# Editing a minibinder against YrbL

The target is the PhoP regulatory network protein YrbL from Oceanospirillales, possibly just one domain of it. The site spans one face of a helix, the adjacent strands and nearby loops.

Target sequence: MDIPSLHLAGSSPVGKGKTRWVFEHPHDPDLLIKIHRHRVDTATGPFWKRWWARKQDRFLYRSGILRELSVFVDSRYGDQHAVNQHIVPVYGVADTDRGLGLVVAAARDISGQLAPTVLKLRKSGEMTPGRARALDKMLTLILDTDLLIGDLNQENIVLSQAGSEQEKFMLIDGLGERTLIPIQSWCTWAARRQKRVFVEKMRRRLRREGLL

Starting minibinder, 94 residues: QPYFGPSPKDPNAFDLLSKDEKEKEKDAYKLLIRYLEIMESGLSKDEKEKKKQEVIDELKDVAKDLNKLKPKDKKAAKKLKENVQRLIKRIENN

All structures and binding effects here are computed estimates, and none has been measured. Each trial edits the template, meaning the best binder so far.

## p.Lys9Gln/p.Phe14Gln/p.Leu32Arg

Is there any binding benefit from p.Lys9Gln/p.Phe14Gln/p.Leu32Arg? None: the set is a large predicted liability. In the template, binder Phe14 rests against target Arg76 and Tyr77, Leu32 meets target Leu69 and Val93, and Lys9 has no lasting partner. The variant cannot be placed reliably, so its contacts are unknown. Replacing two hydrophobic contact residues with polar ones is a plausible cause.

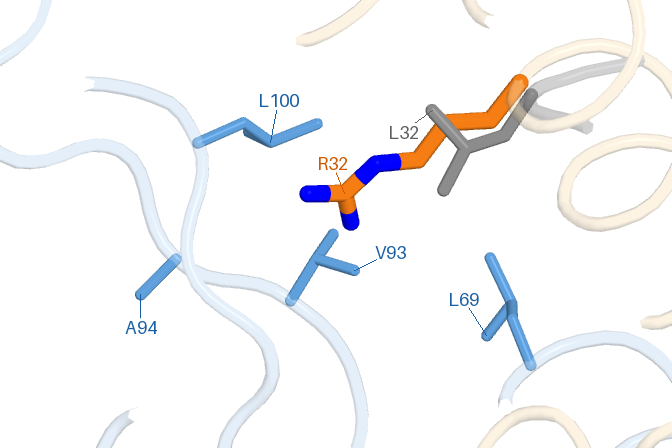
p.Leu32Arg, overlaid on the earlier pose near target Leu69 and Val93, with the old side chain gray, the new one orange and target residues blue. These views use one predicted model apiece and draw its polar contacts as dashes; only those that persist from model to model count as bonds in the text.

## p.Tyr3Phe

Does p.Tyr3Phe make the binder stick better? No, predicted binding stays roughly where it is. Either ring at this loop position lies against target Ala94 and Leu100, and the backbone hydrogen bond to target Val93 survives. Phenylalanine trades contact with target Asp95 for Ile3 and Val93. The hydroxyl appears dispensable, but the template is unchanged.

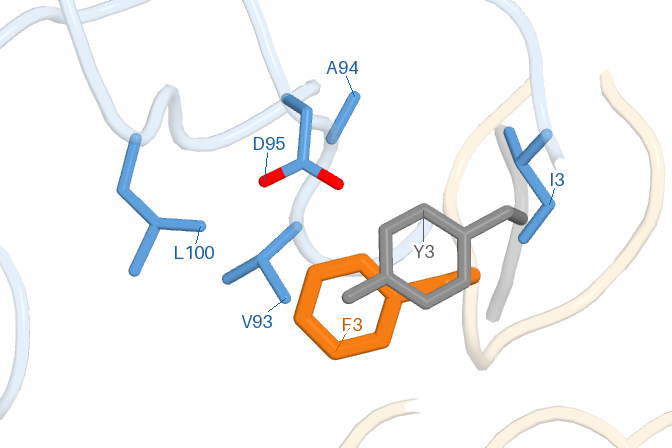
p.Tyr3Phe beside target Ile3, Val93, Ala94, Asp95 and Leu100.

## p.Pro2Ala

Does the p.Pro2Ala variant bind less or more avidly than the template? About equally, by prediction. Binder Pro2, near the start of the chain, only brushes target Val93, Ala94 and Val103, and alanine brushes Val93 alone. There seems to be little to lose here, and the edit is not kept.

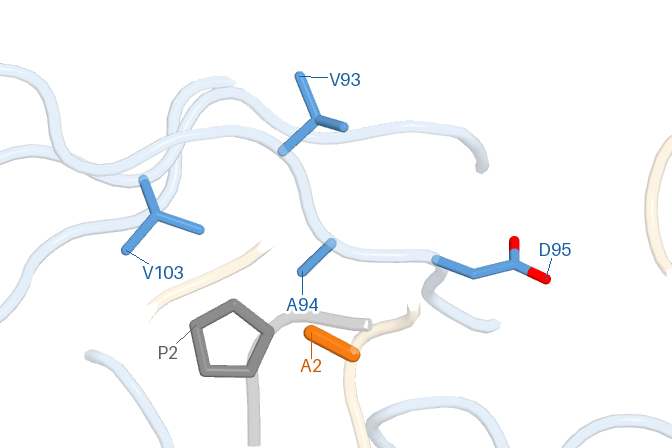
p.Pro2Ala near target Val93, Ala94 and Val103.

## p.Tyr3Phe/p.Phe4Tyr/p.Glu40Ser

Following p.Tyr3Phe/p.Phe4Tyr/p.Glu40Ser, how does the binder compare with the template? It is predicted to bind better and becomes the new template. Binder Phe3 keeps the backbone bond to target Val93. Tyr4 only grazes the target's Tyr91 to Val93 stretch, as phenylalanine does, and Ser40 in helix 2 preserves contact with target Tyr61. Binder Glu37 newly reaches target Arg62. Since p.Tyr3Phe alone is neutral, the gain probably involves the other edits, though these small contact changes do not explain it.

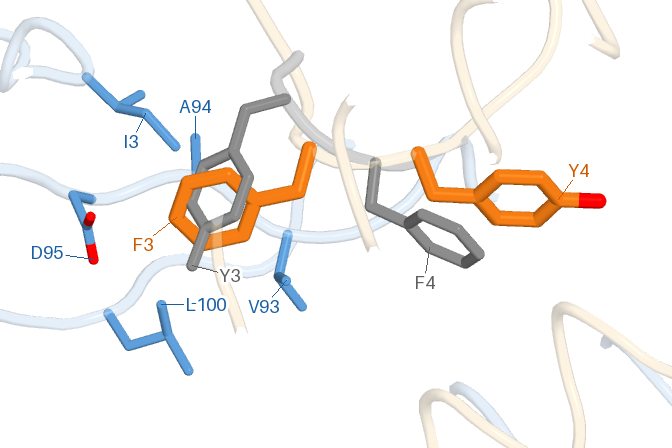
p.Tyr3Phe and p.Phe4Tyr with target Val93, Ala94, Asp95 and Leu100.

## p.Pro2Ala/p.Gly5Leu/p.Lys9Pro

Does p.Pro2Ala/p.Gly5Leu/p.Lys9Pro reduce affinity? Yes, predicted affinity falls. In the binder's opening loop, position 2 shifts from target Tyr91 to Ala94, and Leu5 turns glycine's faint contact with target Tyr91 into a backbone hydrogen bond. Pro9, however, forfeits the salt bridge that lysine makes with target Asp28 in this template, and binder Arg90 loses its bridge to target Asp95. The missing charge pairs may outweigh the new bond.

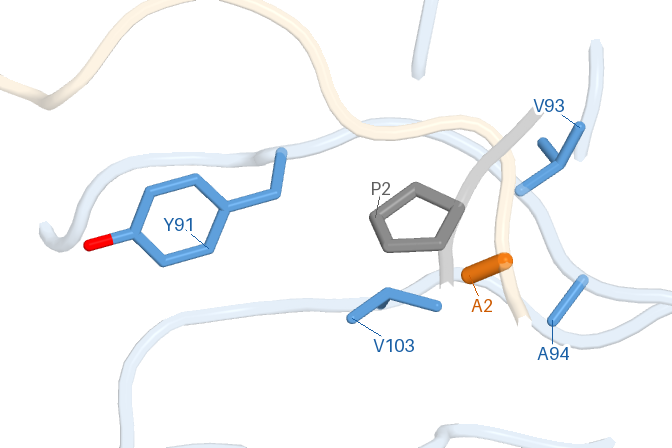
p.Pro2Ala near target Tyr91, Val93 and Ala94.

## p.Glu25Phe

Does p.Glu25Phe bring any binding benefit? No, it is a predicted liability. Glu25, in binder helix 2, both touches target Tyr77 and hydrogen-bonds to it. Phenylalanine keeps the touch but cannot make the bond, and binder Phe3 also loses its backbone bond to target Val93. This spot seems to suit a polar partner better than a plain ring.

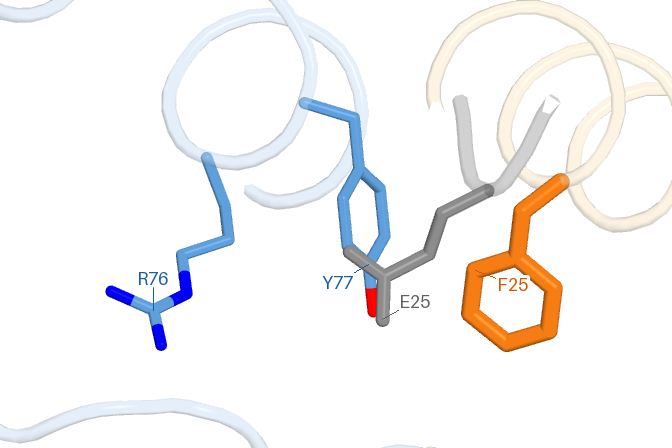
p.Glu25Phe beside target Arg76 and Tyr77.

## p.Phe3Ala/p.Leu36Ala/p.Arg86Lys

Would p.Phe3Ala/p.Leu36Ala/p.Arg86Lys help the binder hold on? No, predicted binding is much worse. Binder Ala3 retains only target Ala94, giving up Val93, Asp95, Leu100 and the backbone bond. Ala36 in helix 2 still meets target Leu66 but no longer Leu100. Position 86 has no stable partner either way. The two truncations probably leave the hydrophobic patch around target Leu100 uncovered.

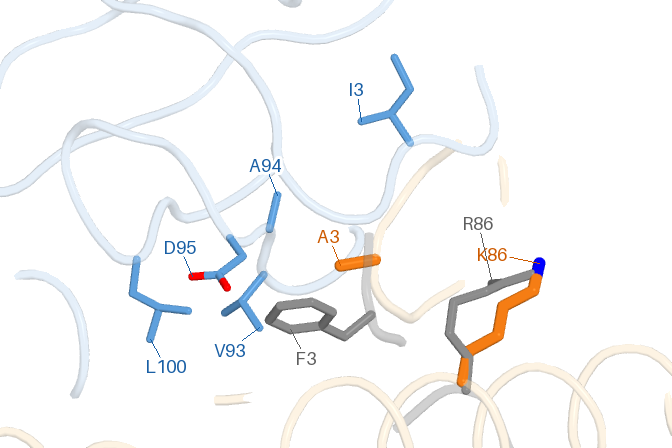
p.Phe3Ala and p.Arg86Lys with target Val93, Ala94, Asp95 and Leu100.

## p.Gly5Ile/p.Leu32Phe/p.Arg90Ile

Is the p.Gly5Ile/p.Leu32Phe/p.Arg90Ile variant a weaker or stronger binder than the template? Weaker, according to the prediction. Binder Ile5 reaches target Leu69, and Phe32 meets target Val93 just as leucine does. Ile90 in helix 4 cannot replace arginine's salt bridge to target Asp95, and binder Pro2 and Pro8 both leave target Tyr91. A displaced loop and the lost bridge may both contribute, despite a new bridge from binder Lys30 to target Asp74.

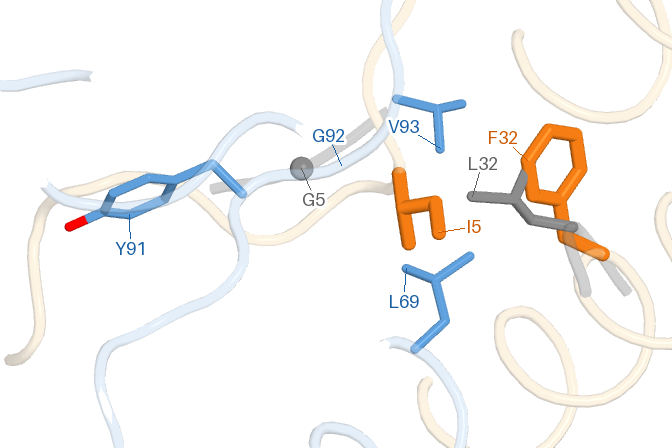
p.Gly5Ile and p.Leu32Phe near target Leu69, Tyr91 and Val93.

## p.Ile33Phe

After p.Ile33Phe, how does binding compare with the template's? It is expected to be worse. Ile33 in binder helix 2 fits against Leu69 and Ser70 on the target helix, whereas phenylalanine meets Leu66 instead. Binder Glu37 and Ser40 lose target Arg62 and Tyr61, respectively. The rigid ring may disturb the way the two helices lie together.

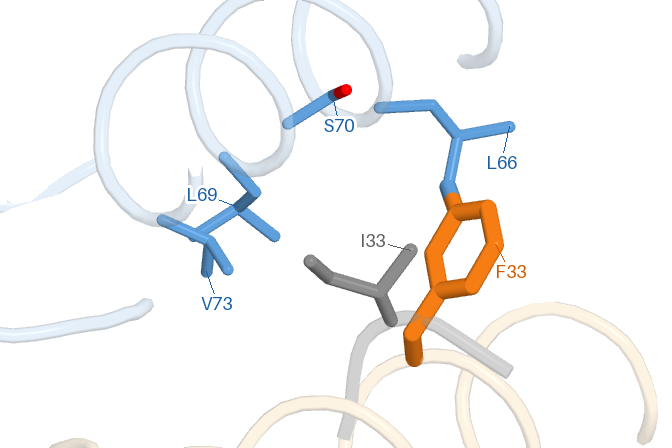
p.Ile33Phe among target Leu66, Leu69, Ser70 and Val73.

## p.Gln1Leu/p.Tyr29Ile/p.Arg90Ile

Does p.Gln1Leu/p.Tyr29Ile/p.Arg90Ile lower affinity? Yes, computed affinity drops sharply. Binder Tyr29 in helix 2 spans target Leu69, Val73 and Tyr77, but the shorter isoleucine misses Leu69. Ile90 exchanges the salt bridge with target Asp95 for contact with target Ile3, while position 1 skims target His25 either way. The lost ring and lost charge are both plausible causes.

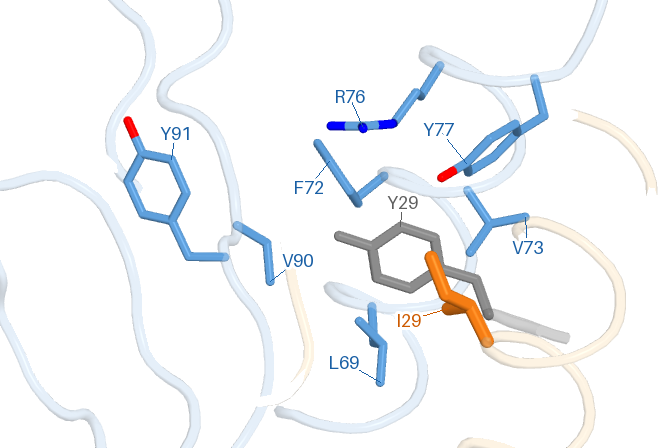
p.Tyr29Ile facing target Leu69, Phe72, Val73 and Tyr77.

## p.Pro6Ala/p.Ile33Met/p.Arg90Tyr

Is anything gained from p.Pro6Ala/p.Ile33Met/p.Arg90Tyr? No, the combination is a predicted liability. Binder Met33 keeps target Leu69 and Ser70 and adds Val73. Ala6, however, weakens proline's contact with target Tyr91, and Tyr90 touches target Asp95 without arginine's salt bridge. Those losses may mask whatever methionine offers.

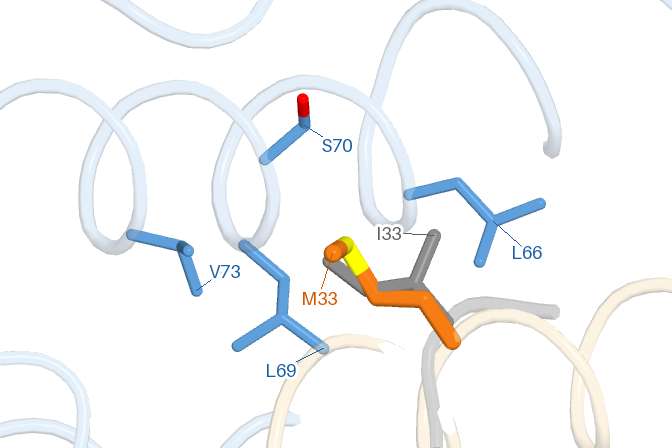
p.Ile33Met beside target Leu69, Ser70 and Val73.

## p.Phe14His/p.Lys26Arg/p.Ser40Asp

Does p.Phe14His/p.Lys26Arg/p.Ser40Asp tighten binding? No, it weakens binding in the prediction. His14 in binder helix 1 keeps phenylalanine's contacts with target Arg76 and Tyr77 and adds a hydrogen bond to Arg76. Binder Arg26, like lysine, leans on target Tyr77. Asp40 leaves target Tyr61 for a salt bridge with Arg62, which binder Glu37 no longer touches. The contacts do not readily explain the decline.

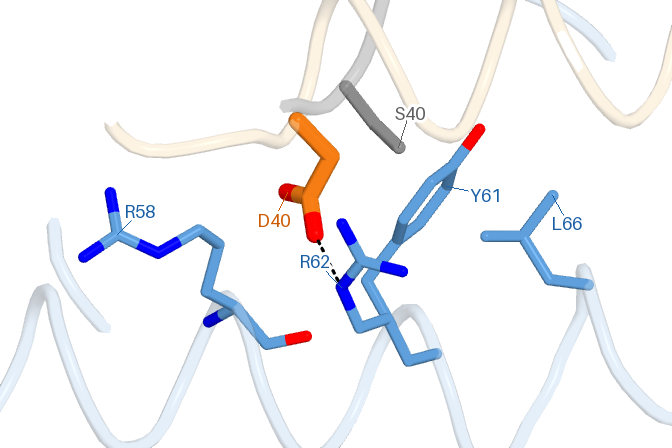
p.Ser40Asp near target Arg58, Tyr61 and Arg62.

## p.Gln1Thr/p.Glu25Tyr/p.Lys26Arg

Does p.Gln1Thr/p.Glu25Tyr/p.Lys26Arg bind less or more avidly than the template? Far less avidly, as modelled. Binder Thr1 loses a faint contact with target His25. Tyr25 and Arg26 both still touch target Tyr77, but glutamate's hydrogen bond is gone, as is the backbone bond from binder Phe3 to target Val93. This echoes p.Glu25Phe and suggests that a ring suits position 25 poorly, though the other edits may contribute.

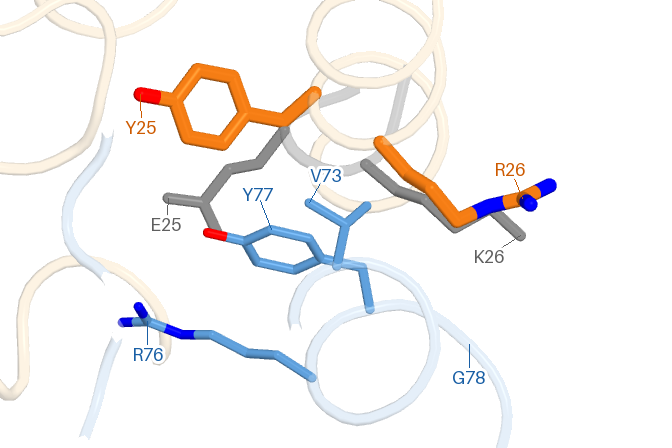
p.Glu25Tyr and p.Lys26Arg around target Val73, Arg76 and Tyr77.

## p.Phe3Leu/p.Lys26Arg/p.Leu36Phe

With p.Phe3Leu/p.Lys26Arg/p.Leu36Phe, how does the binder measure up to the template? It is predicted to bind worse. Binder Leu3 keeps the backbone bond to target Val93 and gains target Ile3, but leaves Ala94, Asp95 and Leu100. Phe36 adds target Val93 to Leu66 and Leu100, and Arg26 stays on target Tyr77. Leucine may cover the strand less well than a ring, although the trial does not isolate it.

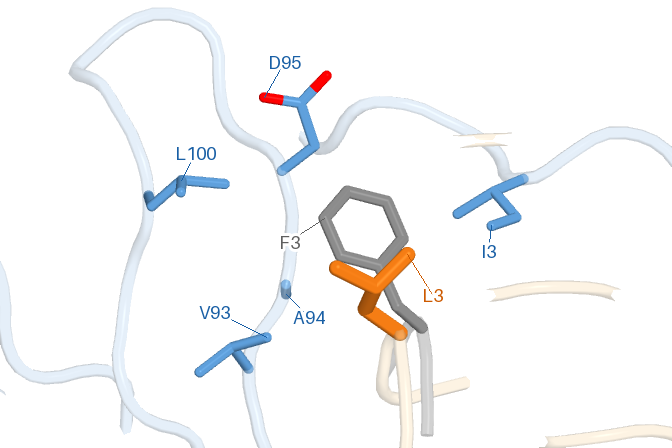
p.Phe3Leu near target Ile3, Val93, Ala94 and Leu100.

## p.Leu32Asn

Does p.Leu32Asn cost the binder affinity? Yes, predicted affinity decreases. Leu32 in binder helix 2 sits against target Val93, which asparagine only grazes, and binder Phe3 loses its backbone bond to the same valine. Binder Lys30 gains a salt bridge to target Asp74, apparently without compensating. A polar amide seems a poor match for this hydrophobic surface.

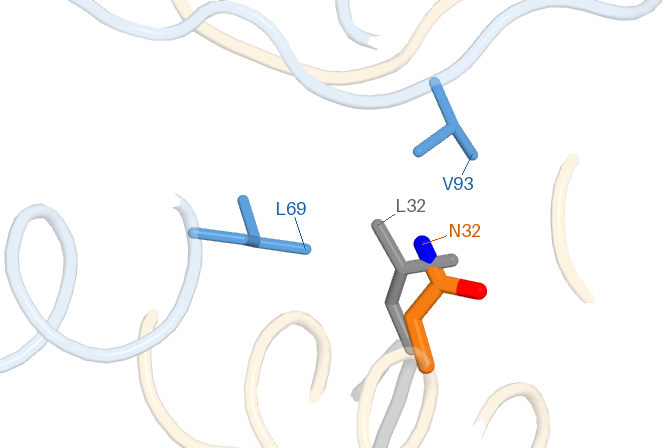
p.Leu32Asn near target Leu69 and Val93.

## p.Ser7Ile

Is there a binding benefit from p.Ser7Ile? Yes, a large predicted benefit, and the variant becomes the template. Ser7 in the binder's opening loop has no consistent partner, whereas isoleucine nestles against target Phe72, Arg76 and Tyr91. The loop also resettles: the backbone bond to target Val93 passes from binder Phe3 to Tyr4, and binder Lys9 gains a hydrogen bond to target Tyr91 involving the backbone. The branched hydrocarbon probably anchors the loop between the target's helix and strand.

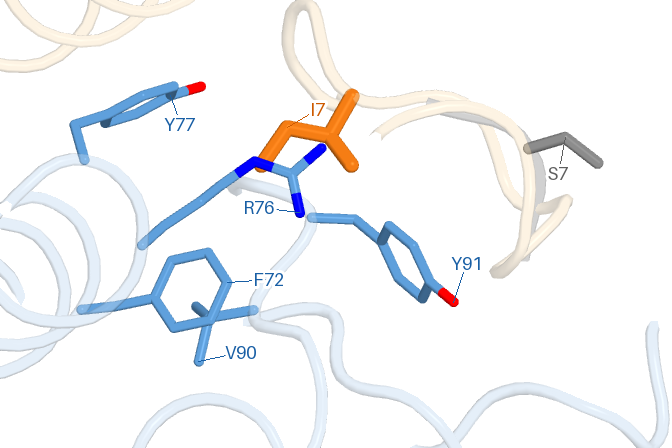
p.Ser7Ile with target Phe72, Arg76 and Tyr91, the earlier binder overlaid on the variant's pose.

## p.Glu25Asp/p.Lys30Tyr/p.Ser40Asp

Does p.Glu25Asp/p.Lys30Tyr/p.Ser40Asp make the binder stick better? No, predicted binding is far worse. The shorter binder Asp25 keeps the hydrogen bond to target Tyr77 but loses the salt bridge that glutamate makes with target Arg76 in this template. Tyr30 stays on target Val73 and adds a hydrogen bond to Asp74, while Asp40 adds a salt bridge to target Arg62. Meanwhile binder Ile7 leaves target Phe72 and Arg76, and Tyr4 loses its backbone bond. The loosened loop may outweigh the new polar contacts.

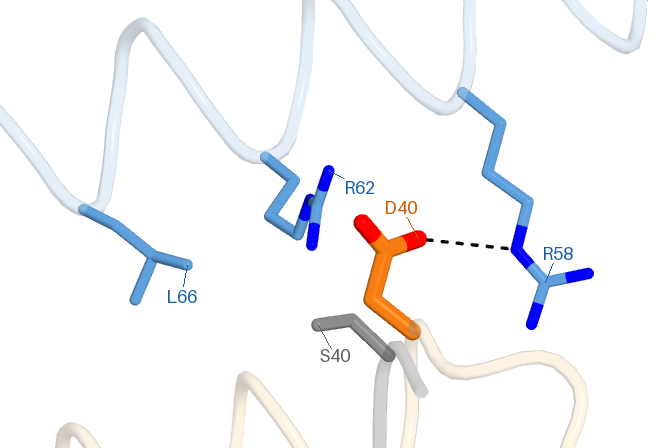
p.Ser40Asp near target Arg58, Arg62 and Leu66.

## The resulting design

The best design carries p.Tyr3Phe/p.Phe4Tyr/p.Ser7Ile/p.Glu40Ser. It is predicted to bind far better than the starting binder, and its interface is modelled with confidence.

Final sequence: QPFYGPIPKDPNAFDLLSKDEKEKEKDAYKLLIRYLEIMSSGLSKDEKEKKKQEVIDELKDVAKDLNKLKPKDKKAAKKLKENVQRLIKRIENN

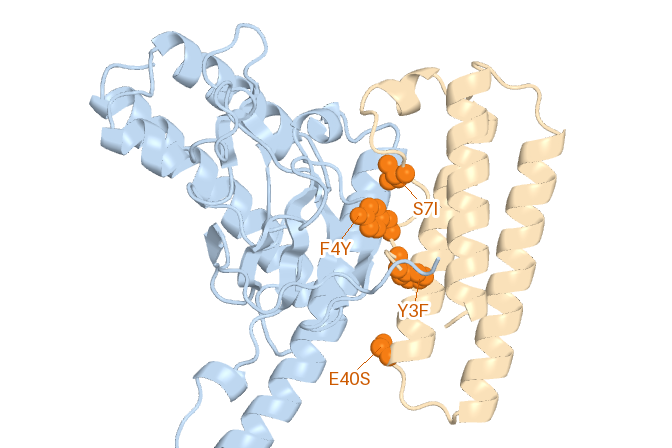
The final complex, with the target pale blue, the binder pale orange and side chains that differ from the start as orange spheres.

## What does this target want from a binder?

The predictions favor an opening loop anchored by hydrophobic side chains. The clearest case is isoleucine at binder position 7, against target Phe72, Arg76 and Tyr91. In the final model, binder Tyr4 covers target Leu31, Ala94 and Val103 and hydrogen-bonds to His25 and the Val93 backbone, while binder Lys9 pairs with target Asp28 and Asp30. Either tyrosine or phenylalanine serves at position 3.

Along binder helix 2, the predictions favor Tyr29 and Ile33 against the target helix, leucines at 32 and 36, and Glu25 reaching target Arg76 and Tyr77. Binder Phe14 covers that same pair, and Arg90 bridges to target Asp95. The evidence for positions 4, 9, 14, 29, 36 and 90 comes only from contacts and combined edits.

Single edits argue against phenylalanine at binder positions 25 and 33 and asparagine at 32. Combined edits cast doubt on shrinking positions 3 and 36, or on introducing Arg26 or Asp40. Added polar bonds do not reliably improve predicted binding, especially when existing contacts give way.